# Minibinder variants against a phage tail fibre protein N-terminal domain-containing protein

Target sequence: MADQILTITTAYAREQMARARAEGSTLTKVVKMAFGSGGVDTEGKPLPLDGTEQALKAELLQKDISSFEFIAPATIRYVCSLAEAELAGKTINELALIDSAGKLTAIRTMTNKIKDADMEFIFEIDDIY

Starting binder sequence: QLDDDFVVLLRYHKAKSDDEDDREKIHIGVARRDEPPSDFDVPDRIVVNPSKFKSYAALAKKILKAARLLKADLQ

Predicted structure:
Amino acid sequence: MADQILTITTAYAREQMARARAEGSTLTKVVKMAFGSGGVDTEGKPLPLDGTEQALKAELLQKDISSFEFIAPATIRYVCSLAEAELAGKTINELALIDSAGKLTAIRTMTNKIKDADMEFIFEIDDIY
Amino acid sequence: QLDDDFVVLLRYHKAKSDDEDDREKIHIGVARRDEPPSDFDVPDRIVVNPSKFKSYAALAKKILKAARLLKADLQ
Repeated sequence: MADQILTITTAYAREQMARARAEGSTLTKVVKMAFGSGGVDTEGKPLPLDGTEQALKAELLQKDISSFEFIAPATIRYVCSLAEAELAGKTINELALIDSAGKLTAIRTMTNKIKDADMEFIFEIDDIY
Repeated sequence: QLDDDFVVLLRYHKAKSDDEDDREKIHIGVARRDEPPSDFDVPDRIVVNPSKFKSYAALAKKILKAARLLKADLQ
């Protein structure tokens, strides 16, 4: 359980949805995925998340979402890839979805992914409503 | 070398492209053996271009490294 990958919707995103429903305010769009290197403890174990996170612990890059798809009526799959040269030599262990206001709407930690320059990485985050 | 509880998923792609970097790709994923994905549906994948490796051994080593990275998240 504690070692499994978990994507968590942030408190910010949950509040925005609640206000949109109650007050008719507009939800922001998810526009980028962020990648970072601060998502593990000293033993390489993914840090637990509680949804109050407002930033990655050690952000390396934000990149436009490559594509998205509704895989169910209330589930959107966001895809972002890192090209062979992008983040080469870096370790990636945290991801986030970023909205048009620059805020995190979802966050995930994972085990260390050491990026070689001859590898492309493809990451998917399913945003479930 | 992965253990009996996991499988490495490989999908080969060859696209029509003048760009050598886009012509051949191997997509690498890992899944639990008792939870087989439908249609290569794994969330995180690593992609290599087999034409950029100077030997079969170098390619196989890279594929294994990629698989071990992805397996660590399933444990």

All structures and binding outcomes here are in silico predictions from a model, with nothing measured.

## N49F/K62W/K65M

This variant was disfavored by the calculation relative to the starting design, which remained the running best. The binder's helix residues Lys62 and Lys65 had formed salt bridges with an acidic target loop, Lys62 reaching Asp116 and Asp118, and Lys65 reaching Asp116. Trp62 kept only packing against the target's Met119, and Met65 made no lasting contact. In a binder loop, Phe49 gained packing on the target's Glu84 and Glu120, and some salt bridges shifted elsewhere, but this apparently did not repay the lost charge pairing.

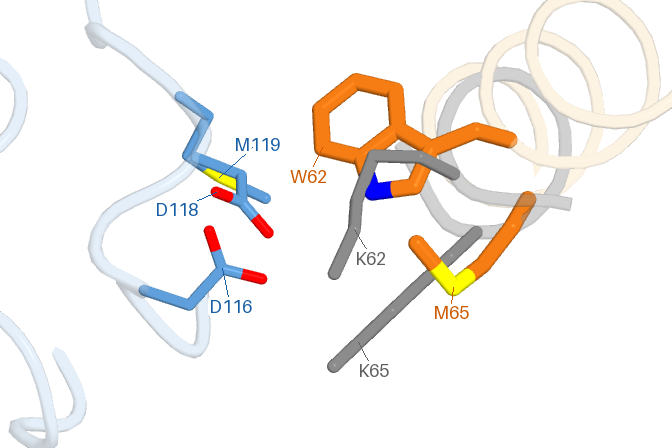
K62W and K65M beside target Asp116, Asp118 and Met119, with old side chains in gray, new ones in orange and target residues in blue. Only one of the repeated predictions is pictured each time, with dashes for its possible hydrogen bonds; the description keeps to bonds found in a majority of the models.

## V42R/I46A/K62Y

These mutations were predicted to destabilize the complex greatly. Arg42 brought a positive loop residue against the target's Arg77, and the binder's Asp41 lost its salt bridge to that arginine. Ala46, in strand 3, still touched target Met119 and Phe121, though with much less hydrophobic surface than isoleucine offers. Tyr62 hydrogen-bonded to the target's Asp116 but could not supply lysine's charge. Any of these changes could have contributed.

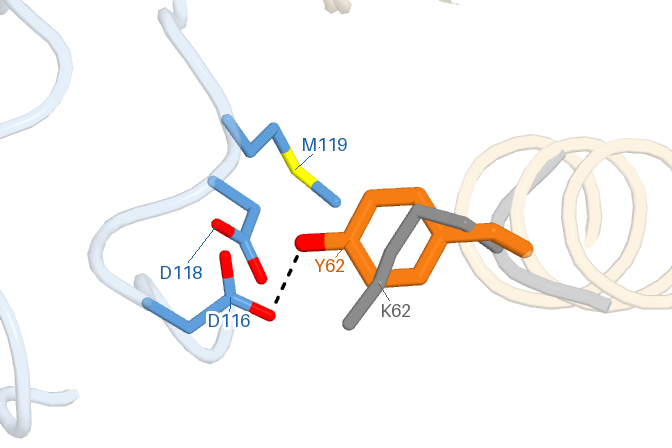
K62Y with target Asp116, Asp118 and Met119.

## D44L/I46E/K62H

The variant was far less likely to bind, by the model, which could not place it reliably on the target. Leu44 removed the strand 3 carboxylate that had paired with the target's Arg108. Glu46 introduced a charge where isoleucine had rested on target Met119 and Phe121, probably a costly place to bury one. His62 was also shorter than lysine and would be mostly uncharged.

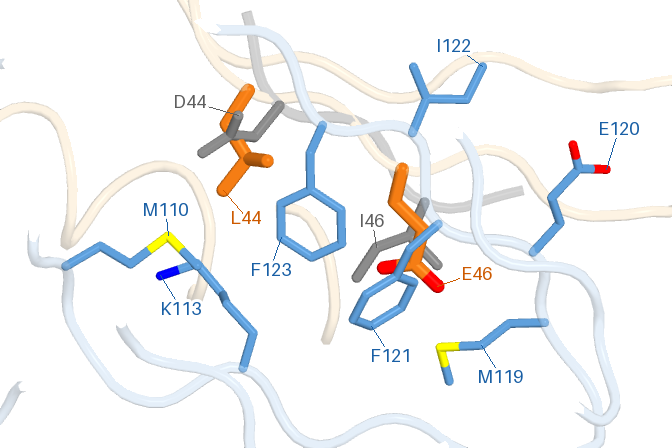
D44L and I46E near target Met119, Phe121 and Phe123.

## V48I/A66M/D73E

The calculation strongly disfavored this combination. Ile48 in strand 3 and Met66 in the helix both packed against the target's Met119, while the binder's Lys62 lost its packing there and Pro43 lost its backbone hydrogen bond to target Glu124. Glu73, late in the helix, kept aspartate's bonds to target Thr111 and Lys113 but traded contact with Ile5 for Met110. The added bulk may have pushed the binder out of its earlier fit.

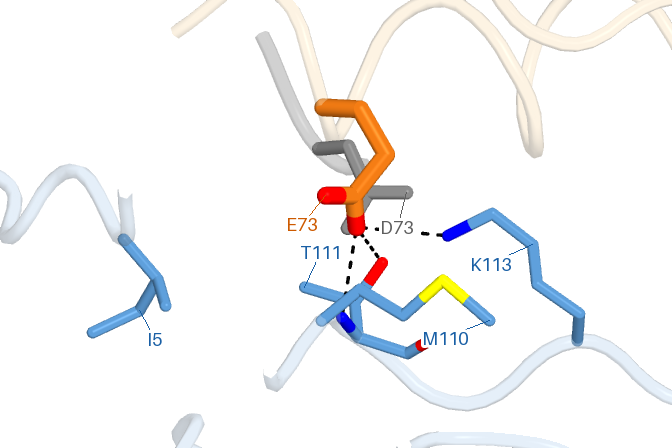
D73E among target Ile5, Met110, Thr111 and Lys113.

## D41Q/P43V/R45F

Predicted binding was essentially unchanged, and the starting design was kept. Gln41 gave up the salt bridge to the target's Arg77, but also removed a negative charge near its Glu124. Loop residue Val43 packed on Glu124 in place of proline's backbone hydrogen bond. In strand 3, Phe45 lost arginine's salt bridge to Glu124 yet kept the backbone hydrogen bond to target Ile122, suggesting that strand pairing mattered more here than charge.

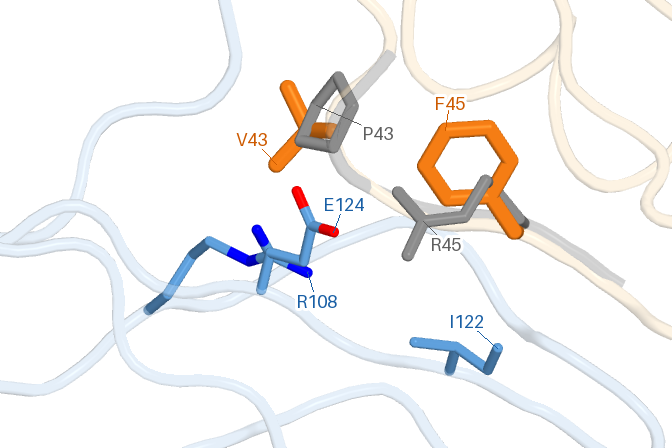
R45F and P43V with target Arg108, Ile122 and Glu124.

## D44G/K62R/L69A

This set was computed to be highly unfavorable and gave no dependable binding pose. Gly44 removed the side chain that had met target Arg108 and Phe123, and glycine tends to weaken a strand. Arg62 preserved the positive charge in a different shape, while Ala69 shortened a helix residue that had grazed the target's Thr111 to Ile114. Their separate effects could not be resolved.

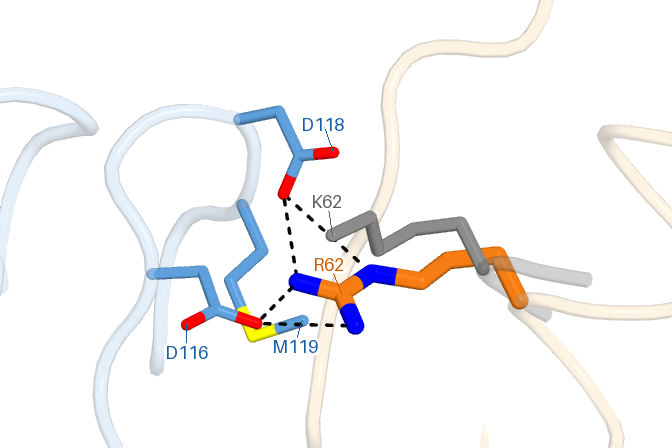
K62R beside target Asp116, Asp118 and Met119.

## D41Q/V42L/P43A

The calculation was indifferent to these loop mutations, so none was retained. Neither Gln41 nor Leu42 held a persistent contact, and Ala43 leaned on the target's Glu124 without the former backbone hydrogen bond. The salt bridge from binder Asp41 to target Arg77 again appeared dispensable, perhaps because repulsion from Glu124 offset it.

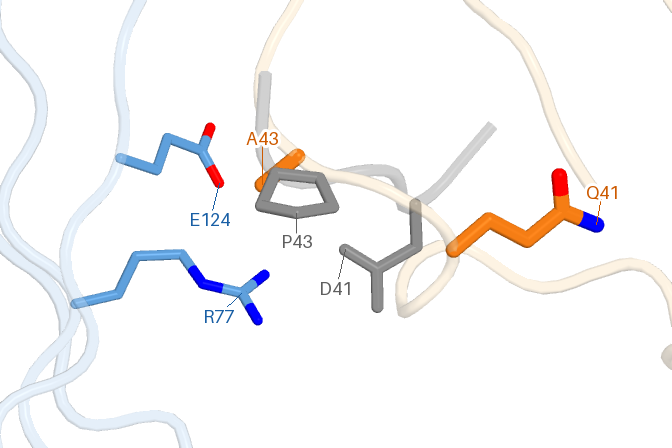
D41Q and P43A with target Arg77 and Glu124.

## V42I/P43S/K65F

This variant was about as likely to bind as the running best, by the model, and did not replace it. Ile42 packed on the target's Arg77, which lost its pairing with binder Asp41, and Ser43 only brushed target Glu124. Phe65 exchanged the salt bridge to target Asp116 for nonpolar contact with Ile114, while staying on Met119. The binder's Leu69 also reached Ile114. Hydrophobic packing may have compensated for the missing charge.

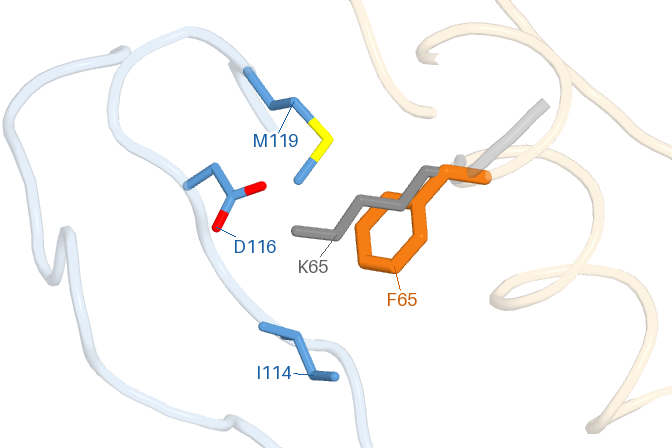
K65F against target Ile114, Asp116 and Met119.

## D44E/K52R/L70F

Despite their conservative chemistry, these mutations were predicted to destabilize the complex. Glu44 kept the salt bridge to target Arg108 and added a hydrogen bond to the backbone of Glu124, while binder Pro43 lost its own. Loop residue Arg52 still paired with the target's Glu84, and Phe70 in the helix gained packing on target Lys113 and Phe123. The contacts did not clearly explain the decline.

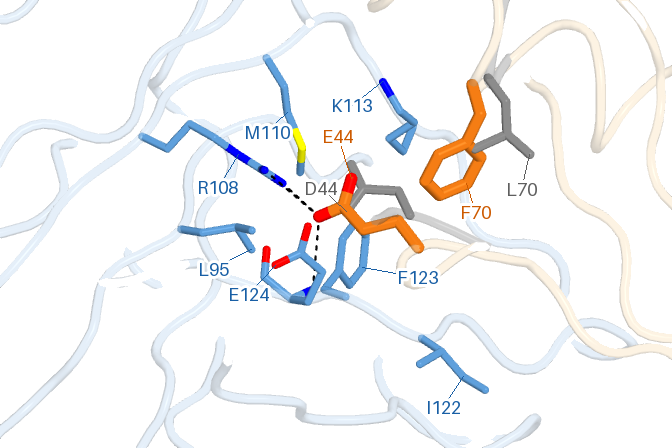
D44E and L70F near target Arg108, Lys113, Phe123 and Glu124.

## K62N/K65I/D73G

The model rated binding much less likely and found no trustworthy arrangement of the chains. Asn62 and Ile65 removed the helix charges facing the target's acidic loop. Gly73 removed the carboxylate that had hydrogen-bonded to target Thr111 and paired with Lys113. The helix thus probably lost its polar anchors at both ends of its contact surface.

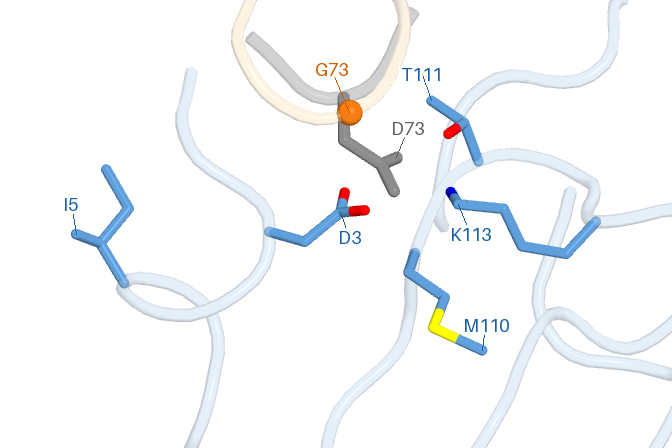
D73G near target Ile5, Thr111 and Lys113.

## P43E/V48R/F53V

These changes were heavily disfavored by the calculation, and the docking was uncertain. Judging from the earlier structure, Glu43 would put a negative charge near the target's Glu124, and Arg48 would need room for a long, charged side chain beside its Met119. Val53 shrank a loop residue that had rested on target Asp118.

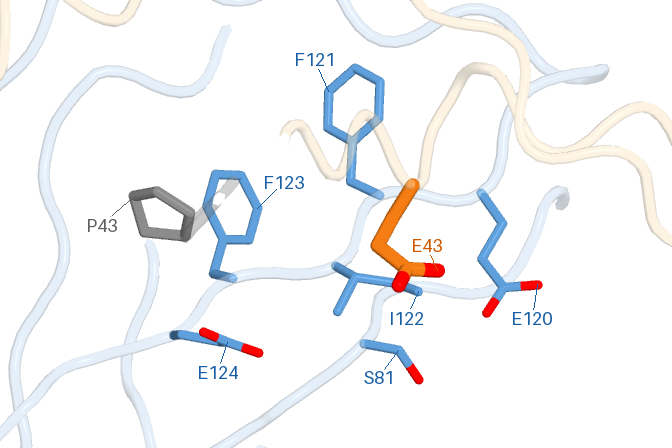
P43E overlaid on the earlier design's pose, near target Ile122, Phe123 and Glu124.

## D41Q/D44V/K62R

The result was computed to be very unfavorable. Val44 packed on target Phe121 and Phe123 but lost the salt bridge to Arg108. Arg62 paired with the target's Asp118 but no longer with Asp116, and binder Lys65 slipped off target Met119. Since D41Q had appeared in neutral variants, positions 44 and 62 were the likelier causes.

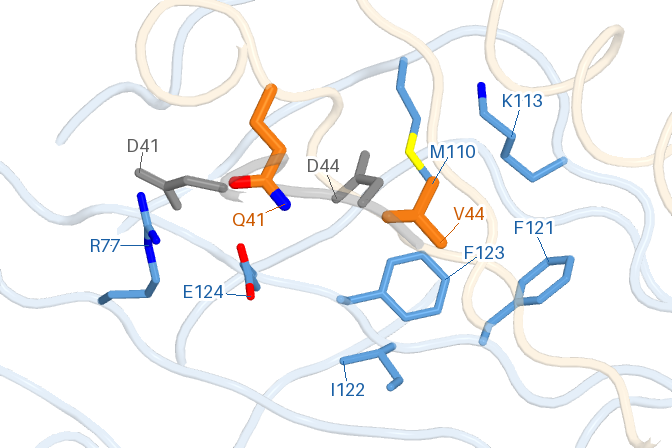
D44V and D41Q with target Arg77, Phe121, Phe123 and Glu124.

## D4R/H13R/K65R

This variant was favored by the calculation and became the running best, carrying all three mutations forward. Arg65 kept the salt bridge to the target's Asp116 and the contact with Met119, and added packing against Asp116, plausibly through its broad guanidinium group. Arg4 in a loop and Arg13 in strand 1 made no sustained target contact, like their predecessors. K65R was the only visible interface change, but the others could have acted through overall charge or the fold.

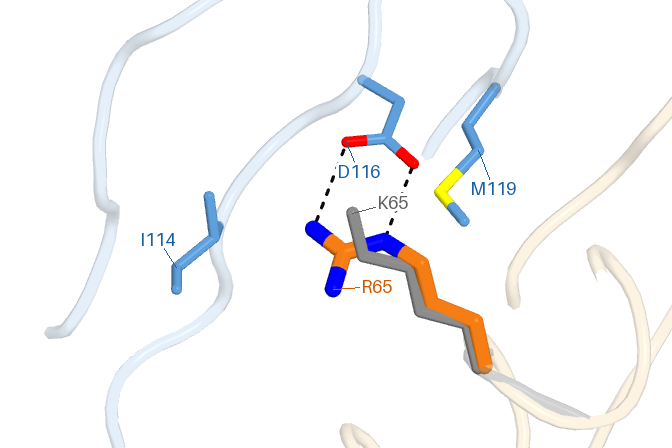
K65R with target Ile114, Asp116 and Met119.

## P43W/R45L/K62L

Against the new running best, this set was predicted to be severely destabilizing, with no well-defined complex. Trp43 placed a large ring where proline had met the target's Glu124, and Leu45 gave up the salt bridge to that residue. Leu62 could not pair with target Asp116 or Asp118. Because an uncharged residue had been tolerated at 45, the other mutations were more suspect.

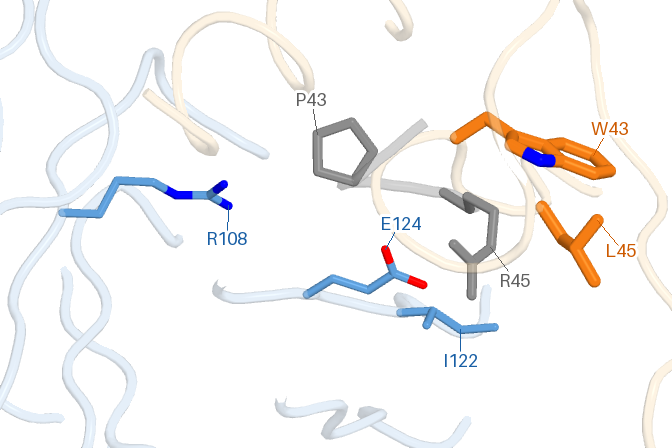
R45L and P43W overlaid on the earlier design's pose, with target Arg108, Ile122 and Glu124.

## V42P/K62L/L70Y

Binding was far less likely here, by the model, and the binder's position was unresolved. Leu62 again left the target's acidic loop without its lysine partner. Pro42 would constrain the loop leading into strand 3, and Tyr70 enlarged a helix residue that had only skimmed target Lys113.

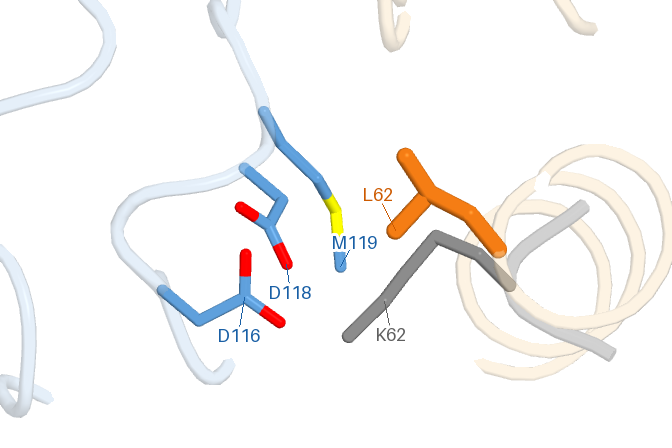
K62L beside target Asp116, Asp118 and Met119.

## V42K/I46M/A72Y

The calculation disfavored this variant by a wide margin. Met46 still lay on target Met119 and Phe121 and also reached Lys113, while Tyr72 in the helix touched Thr111 as alanine had. Lys42 made little contact. Elsewhere, binder Asp41 lost target Arg77, and Arg65 lost its packing on Met119. These modest shifts did not account for so large a drop, although flexible methionine may fit less snugly than branched isoleucine.

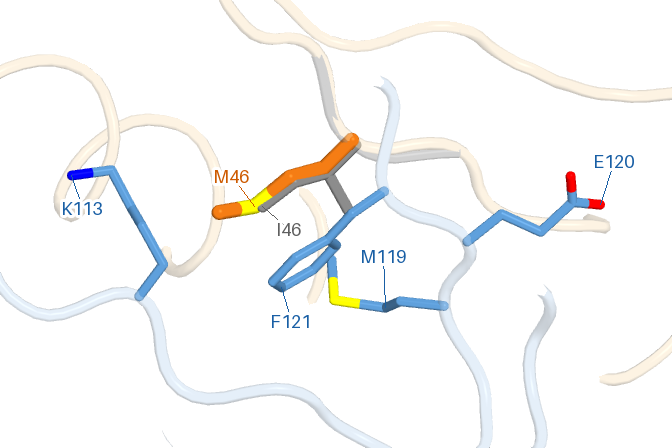
I46M among target Lys113, Met119, Glu120 and Phe121.

## V8I/H27T/K71Q

These mutations were predicted to stabilize the complex, and the variant became the running best. None of Ile8 in strand 1, Thr27 in strand 2 or Gln71 in the helix held a steady target contact, although His27 had grazed the target's Ile122. The binder's Leu69 now packed on target Lys113. The benefit was probably indirect, perhaps because isoleucine and threonine suit strands, and could not be assigned to one mutation.

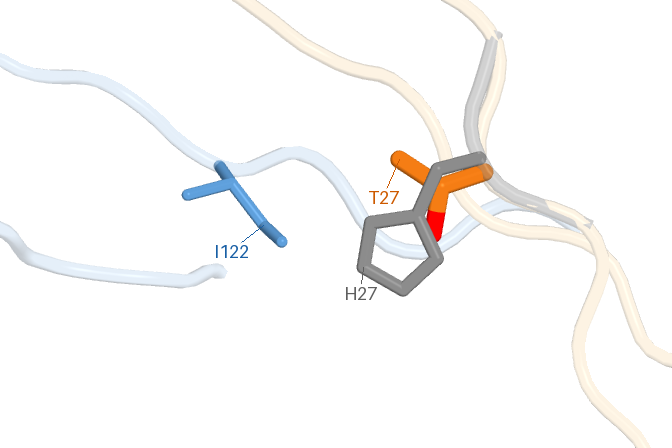
H27T near target Ile122.

## F53V/L69K/L70Y

This combination was computed to be strongly unfavorable, yielding no credible pose, and was not kept. Lys69 replaced the leucine resting on the target's Lys113 with a like charge, which would be expected to repel it. Tyr70 added bulk next door, and Val53 removed an aromatic ring that had only light contact with target Asp118 but may have supported the binder's fold.

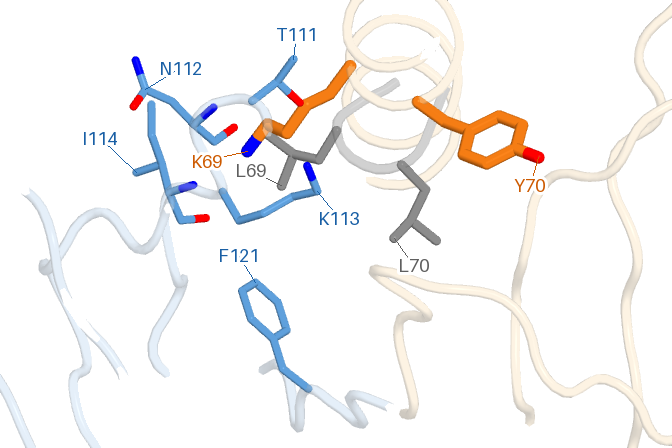
L69K and L70Y overlaid on the earlier design's pose, near target Thr111, Lys113, Ile114 and Phe121.

## Final design

The best design overall combined D4R/H13R/K65R with V8I/H27T/K71Q. It was favored over the starting design, and its interface was predicted with confidence.

Final sequence: QLDRDFVILLRYRKAKSDDEDDREKITIGVARRDEPPSDFDVPDRIVVNPSKFKSYAALAKKILRAARLLQADLQ

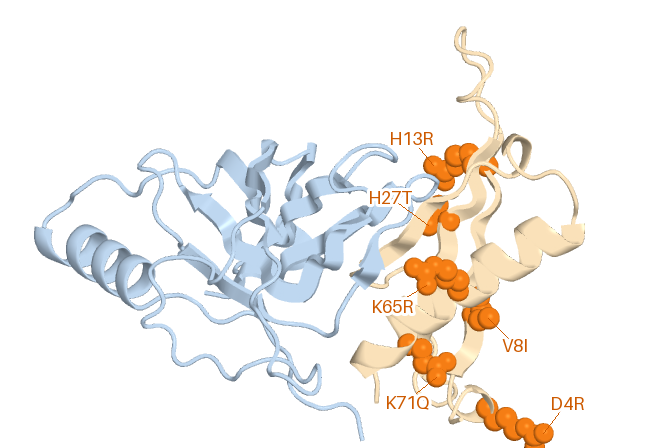
The final complex, with the target in pale blue, the binder in pale orange and side chains that differ from the start as orange spheres.

## What the predictions favored against this target

The predictions favored a binder strand paired with the target's Glu120 to Glu124 strand, through backbone hydrogen bonds from binder positions 45 and 47. Along it, the preferred side chains were a short acid, Asp44, facing target Arg108, and branched hydrophobics, with Ile46 on Met119 and Phe121 and Val47 on Ile122.

On the binder helix, they favored Lys62 against target Asp116 and Asp118, Arg65 against Asp116 and Met119, nonpolar Leu69 on Lys113, and Asp73 bonded to Thr111 and Lys113. Every variant altering position 44, 46, 62, 69 or 73 was disfavored, even with similar side chains, although no mutation was tested alone.

Binder positions 41 to 43 accepted several small or medium uncharged residues, and 45 and 65 each tolerated phenylalanine. The predictions argued against like charges near target Arg77 or Lys113, charge or extra bulk at binder positions 46 and 48, glutamate or tryptophan at 43, and aromatic rings at 70. Extra contacts alone did not reliably improve predicted binding, and both favored variants left the core pairings intact.